# Sequence variants of a minibinder against a bullfrog MADF domain-containing protein

Target, from the *Aquarana catesbeiana* MADF domain-containing protein: MASSVSKVELISAVQAHPELWDVAHPLHGDHIRKVKAWEDISAAITPGWEELRNAEKKEITKILQRRWKSLRDRVRRDLTDKDKAARSGAPAPTKRPHVYHTNLLFLRQNMQSHTRP

Starting minibinder, 93 residues: SVDATMEEFKKMSPEEQRQFIADTEAMLATIFAEDRADIKKFGLDPDKGADDPNAPPGPEVSPEDDELEDFLYRAAAFLALTALRAEKILAAQ

Computed backbone of the complex, before any changes:
């Protein structure tokens, strides 16, 4: 089994649950729905999920949630850096884009709606 | 793979099988403890910050730490399934 692309699998799974990232989604921010979404995500990408004990399921889900926050935060920082460069008229920053930036572009919809209040 | 590991597990003596399960569970417990310590070190709660689209970006994660986070997930998933299937095999004798 080729399991070297777990980050791409996580991103794809979260993308399939817009209630987690689309502020316009009717269930966005609903705690019960967020818990169910994370159970579905963990089950979709973790081999043998249904066999695991509940305590293990909870810990693995926490690890996945931390992974998601890390990936999301890096993309958000990269987009902020590009916006600052564009407004100053300077060339784009020289640091390398996050390797999964293209996979996370669906977050731009929400970032455009969250320009500074 | 877990399947390949279980084929080797079936060849072990019952004493070796019990030791393998104990070792596997100890490694898994270490992963969970280290993950919890990292969360506490930064004052974060993974249950609260995982999917808030309005949360500001957290600290930058180095490429080395990014690879470690990926490895920890994959290791935790592998060890948890391995320990559980090993326990089932031993119990069925």
């Amino acid at each position: 089994m080729a399991s070297s692309v777990s980050k791409v699998e996580l991103i794809s799974a979260v993308q399939a649950h817009p209630e987690l990232w689309d502020v316009a989604h009717p269930l966005h921010g609903d705690h019960i729905r967020k818990v169910k979404a994370w159970e579905d995500i963990s089950a979709a990408i973790t081999p043998g999920w249904e066999e695991l004990r509940n305590a293990e399921k909870k810990e693995i889900t926490k690890i996945l949630q931390r992974r998601w926050k890390s990936l999301r935060d890096r993309v958000r920082r990269d987009l902020t850096d590009k916006d600052k460069a564009a407004r100053s008229g300077a060339p784009a920053p020289t640091k390398r884009p996050h390797v999964y930036h293209t996979n996370l572009l669906f977050l731009r919809q929400n970032m455009q709606s969250h320009t500074r209040p | 793979s877990v399947d390949a590991t279980m084929e080797e597990f079936k060849k072990m003596s019952p004493e070796e099988q019990r030791q393998f399960i104990a070792d596997t569970e100890a490694m898994l417990a270490t992963i969970f403890a280290e993950d919890r310590a990292d969360i506490k070190k930064f004052g974060l709660d993974p249950d609260k910050g995982a999917d808030d689209p309005n949360a500001p970006p957290g600290p930058e994660v180095s490429p080395e730490d990014d690879e470690l986070e990926d490895f920890l997930y994959r290791a935790a998933a592998f060890l948890a399934l391995t320990a559980l299937r090993a326990e089932k095999i031993l119990a069925a004798q």

The site was largely helical, with a hydrophobic patch (target Ile60, Ile63 and Leu64) amid charged residues. Binder helices 2 and 3 covered this patch, and the long loop between them reached target Asp73, Arg76 and Arg77. All structures and all effects of sequence changes were computational predictions, not measurements. Each design was compared with its parent sequence, the best one up to that point.

## Arg74His

Binder Arg74, in helix 3, only grazed target Ser3. Its replacement was computed to be favorable and was carried forward. His74 hydrogen-bonded to target Ser6, although removing a positive charge near target Lys7 may have mattered more.

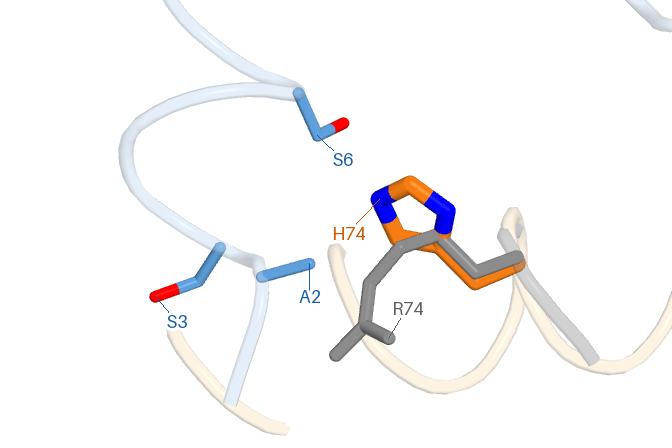
Arg74His beside target Ser3 and Ser6, with the old side chain gray, the new one orange and target residues blue. Each close-up shows one of several predicted models, with close polar atoms joined by dashes; the discussion ignores those that don't recur across predictions.

## Phe32Tyr/Asp35Gln

In binder helix 2, Phe32 lay against target Glu56, Glu59, Ile60 and Ile63, while Asp35 touched target Ile63 and paired with Arg66. A large loss was predicted. No reliable bound arrangement emerged, but burying a hydroxyl among isoleucines or removing the salt bridge could each have been costly.

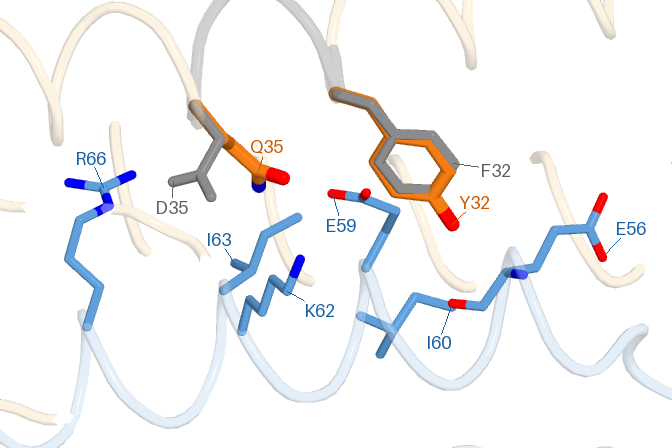
Phe32Tyr/Asp35Gln laid onto the parent pose, near target Ile60, Ile63 and Arg66.

## Asp45Tyr

Asp45, in the binder loop, had no persistent target contact. Predicted affinity was essentially unchanged, and the parent sequence was retained. Tyrosine likewise found no stable partner, which probably explains the indifference.

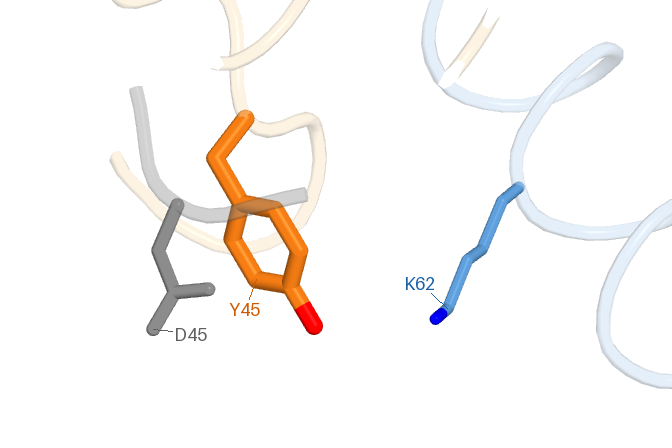
Asp45Tyr near target Lys62, with the parent laid onto the new pose.

## Pro59Ala/Ala77Tyr

Binder loop residue Pro59 brushed target Arg77, and Ala77 in helix 3 lightly touched target Thr46 and Ile60. The pair was expected to reduce affinity. Tyr77 rested against target Thr46 and Pro47, but the loop lost contacts with target Arg76 and Arg77. Either a loosened loop or crowding by the ring could have been responsible.

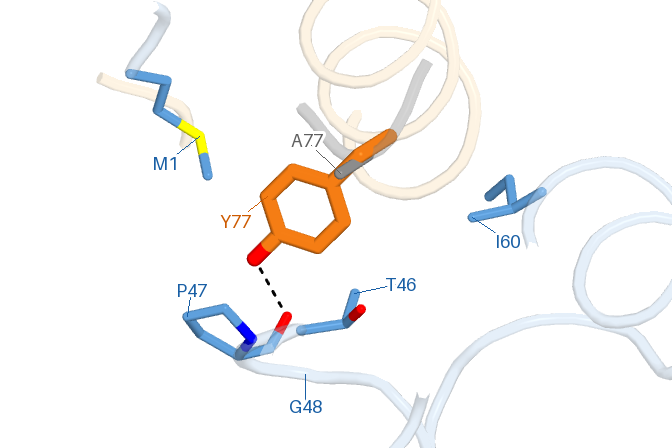
Ala77Tyr with target Thr46, Pro47 and Ile60.

## Arg85Glu

Arg85, in binder helix 3, formed a salt bridge with target Glu51. Reversing its charge was computed to be neutral. Glu85 sat near a like charge, and binder Leu81 lost its packing against target Gly48 and Glu51. The bridge therefore seemed dispensable, although new loop contacts may have compensated.

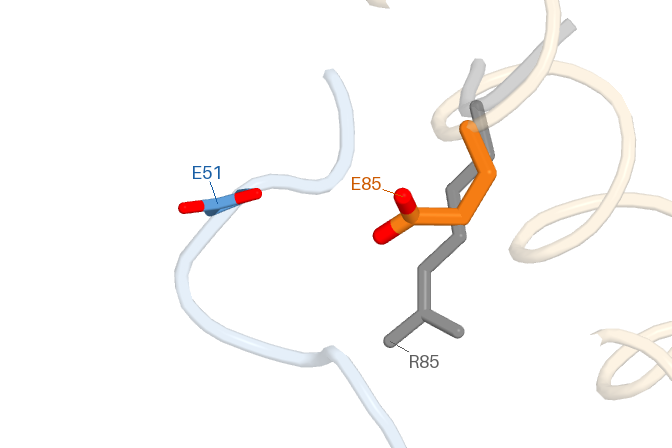
Arg85Glu beside target Glu51.

## Tyr73Leu/Arg85Pro

In binder helix 3, Tyr73 lay against target Ile60 and Leu64 and hydrogen-bonded to Thr46 and the Ile45 backbone; binder Arg85 paired with target Glu51. This design was computed to be strongly unfavorable, and its complex could not be modelled with confidence. Leucine lacks tyrosine's ring and hydroxyl, while proline may have distorted the helix; their effects were not separated.

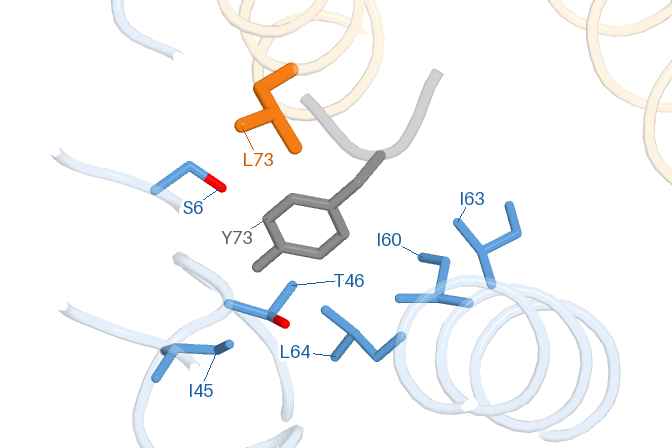
Tyr73Leu laid onto the parent pose, among target Ile45, Thr46, Ile60 and Leu64.

## Pro46Asn/Ala55Ser

In the binder loop, Pro46 skimmed target Lys62, and Ala55 made a backbone hydrogen bond to target Arg76. Neither gain nor loss was predicted. Asn46 had no lasting contact, and Ser55 kept the backbone bond, which presumably needed no particular side chain.

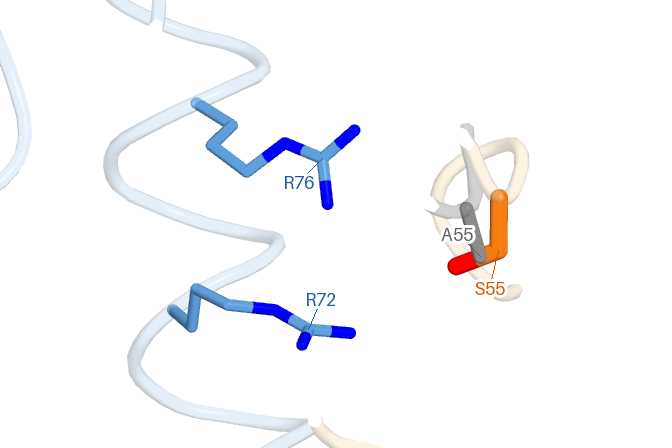
Ala55Ser near target Arg72 and Arg76.

## Leu28Asn/Ala77Trp

Leu28, in binder helix 2, rested on target Glu56, while binder Ala77 just reached target Thr46 and Ile60. The replacements were expected to reduce affinity sharply. Trp77 contacted target Thr46 and Pro47 and hydrogen-bonded to the latter's backbone, but Asn28 scarcely met target Glu56. Lost nonpolar packing, excess bulk at position 77, or both may have outweighed the added contacts.

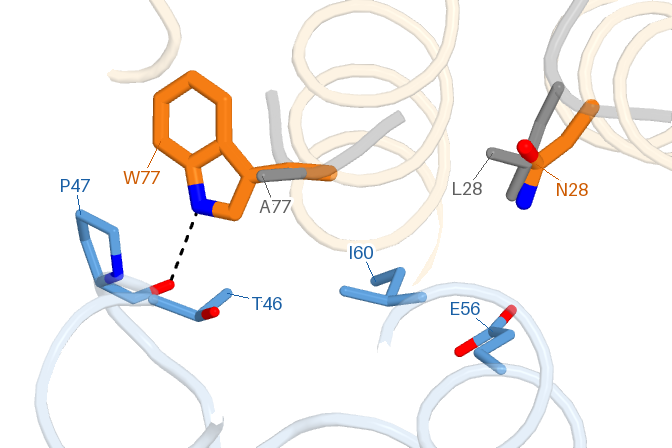
Leu28Asn/Ala77Trp with target Thr46, Pro47 and Glu56.

## Pro59Tyr/Asp70Trp

Binder Pro59 grazed target Arg77, and Asp70 in helix 3 touched target Ser3 and formed salt bridges with Lys7 and Arg67. The predicted loss was large. The binder shifted, placing Tyr59 on target Ile11 and Trp70 on target Val5 and Ser6. Losing an acid suited to this basic patch was a plausible cause, though the loop replacement may have contributed.

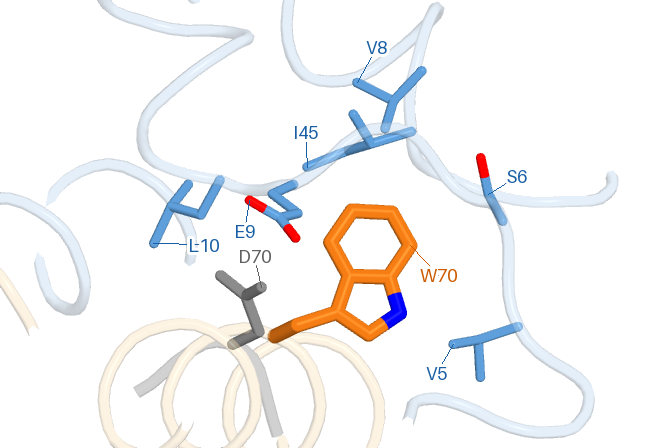
Asp70Trp near target Val5 and Ser6, with the parent laid onto the new pose.

## Asp45Tyr/Leu84Arg

Binder Asp45 lacked a stable partner, and Leu84 in helix 3 lay against target Glu51. The pair was expected to enhance affinity, and both replacements entered the parent sequence. Arg84 extended along target Glu51, Leu52 and Arg53 and formed a salt bridge with Glu56, despite the like charge of Arg53. Tyr45 only brushed target Lys69 and had been neutral alone, so Arg84 probably supplied the gain.

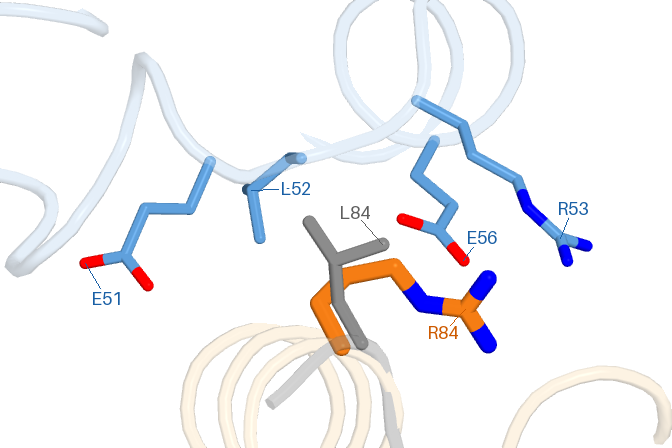
Leu84Arg among target Glu51, Leu52, Arg53 and Glu56.

## Glu25Pro/Glu60Asp

Glu25, in binder helix 2, formed a salt bridge with target Arg53, and loop residue Glu60 leaned on target Arg77. Computed affinity stayed about level. Asp60 kept its contact, whereas Pro25 had none, suggesting that this bridge contributed little.

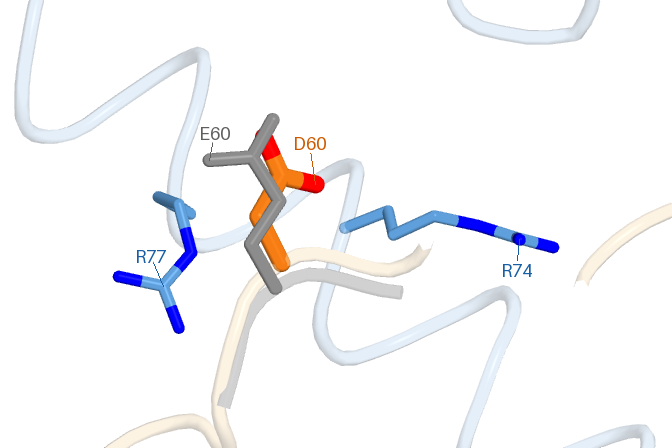
Glu60Asp near target Arg74 and Arg77.

## His74Pro

Binder His74 touched and hydrogen-bonded to target Ser6. No appreciable change was predicted. Pro74 hardly reached that serine, supporting the idea that the earlier gain owed more to removing arginine than to histidine's hydrogen bond.

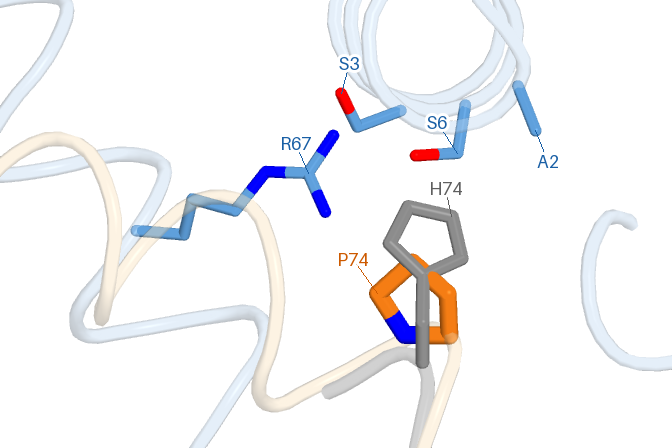
His74Pro beside target Ser3, Ser6 and Arg67.

## Gly58Tyr

Gly58, in the binder loop, made backbone hydrogen bonds to target Asp73 and Arg77. The replacement was computed to be neutral. Tyr58 preserved these bonds, lay along target Arg66, Lys69, Ser70 and Asp73, and hydrogen-bonded to Arg66. The contacts did not explain the absence of a gain.

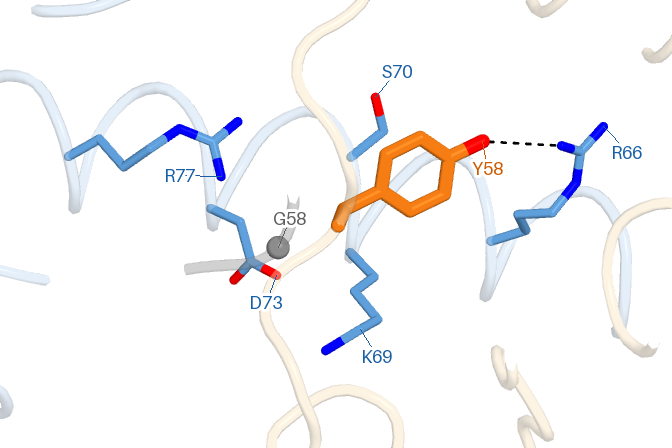
Gly58Tyr among target Arg66, Lys69, Ser70 and Asp73.

## Pro57Gln

Binder loop residue Pro57 sat against target Asp73 and Arg77. Expected affinity remained similar. Gln57 hydrogen-bonded to the target Asp73 backbone and touched Arg76 and Arg77, apparently an even exchange.

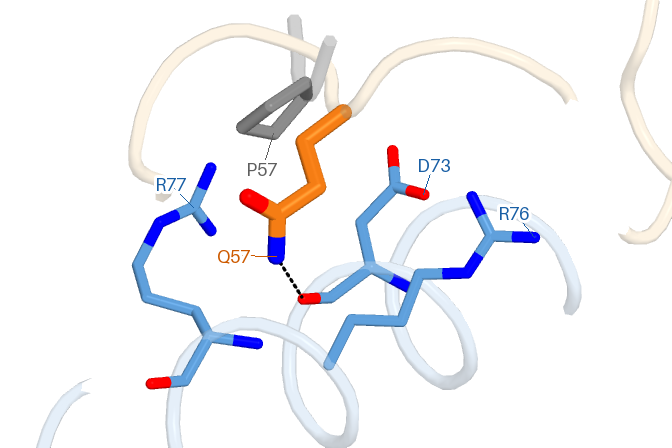
Pro57Gln with target Asp73, Arg76 and Arg77.

## Pro46Gly

In this parent sequence, Pro46 rested on target Gln65. Glycine made little predicted difference. The contact disappeared, implying that neither it nor proline's rigidity was important here.

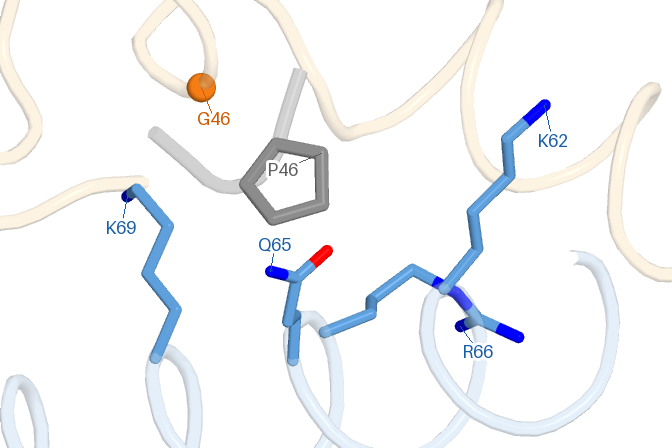
Pro46Gly near target Lys62 and Gln65.

## Glu60Asp

Binder Glu60 lay against target Arg77. Shortening it, now as a single replacement, left modelled affinity about the same. Asp60 added a salt bridge to that arginine, perhaps worth little in competition with water.

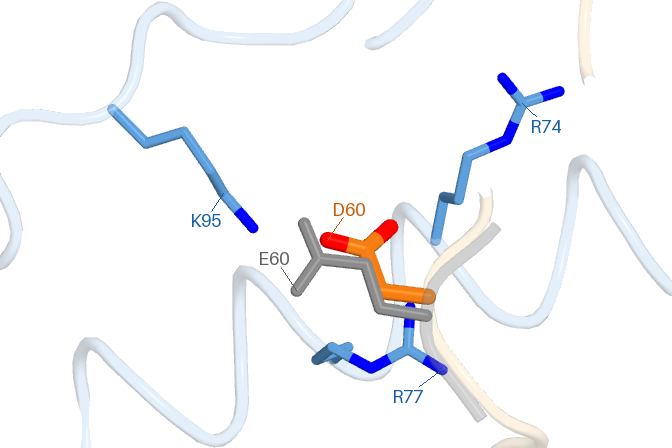
Glu60Asp with target Arg74, Arg77 and Lys95.

## Pro46Thr/Ala55Glu

Binder Pro46 contacted target Gln65, and binder Ala55 now only skimmed target Arg76. The design was predicted to match its parent. The pose shifted, and Glu55 gained a salt bridge with target Lys69 and a backbone hydrogen bond to Arg76, while Thr46 made no lasting contact. These changes may have offset one another.

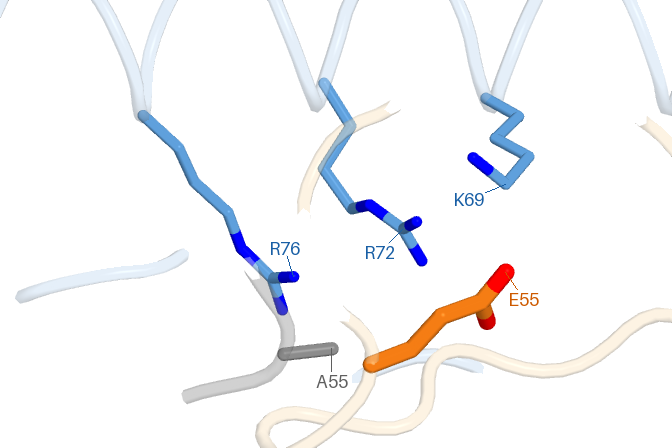
Ala55Glu near target Lys69, Arg72 and Arg76.

## Gln19Lys/Glu60Pro

Gln19, in binder helix 2, had no regular target partner, while binder Glu60 touched target Arg77. The computed effect was negligible. Lys19 stayed unengaged and Pro60 still met the arginine, suggesting that position 60 did not require a charge.

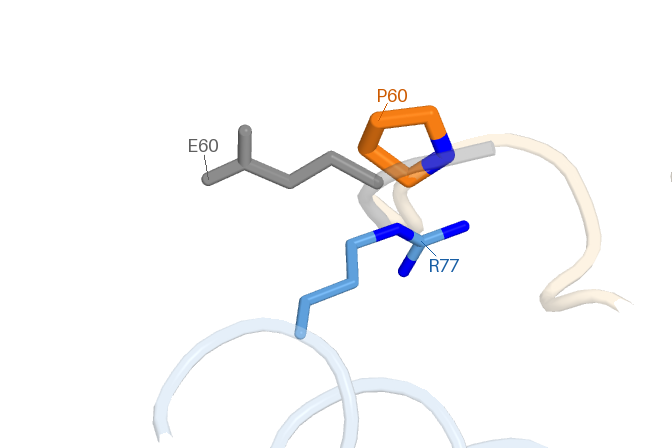
Glu60Pro beside target Arg77.

## Asp45Tyr/Arg74His/Leu84Arg

The best design overall, with a large predicted gain over the start, was: SVDATMEEFKKMSPEEQRQFIADTEAMLATIFAEDRADIKKFGLYPDKGADDPNAPPGPEVSPEDDELEDFLYHAAAFLALTARRAEKILAAQ

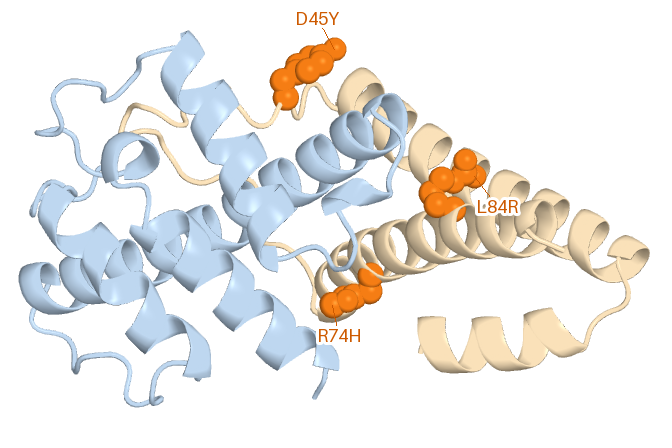
The final complex, with the target pale blue, the binder pale orange and side chains differing from the start as orange spheres.

The predictions favored an aromatic core flanked by complementary charges. Binder Phe32 and Tyr73 covered the patch around target Ile60, with the tyrosine also hydrogen-bonding and nonpolar Leu28 alongside. Binder acids Asp35 and Asp70 met target Arg66 and Lys7/Arg67, respectively. Designs replacing any of these five residues showed large predicted losses, though always with a second replacement present. Gains were associated with removing arginine from binder position 74 and placing it at 84, within reach of target Glu56.

The predictions also favored keeping binder Ala77 small and Pro59 intact, and avoiding proline at 85, again on paired evidence only. Binder loop positions 45, 46, 55, 57, 58 and 60 tolerated the side chains tried, but extra contacts there brought no predicted benefit on their own.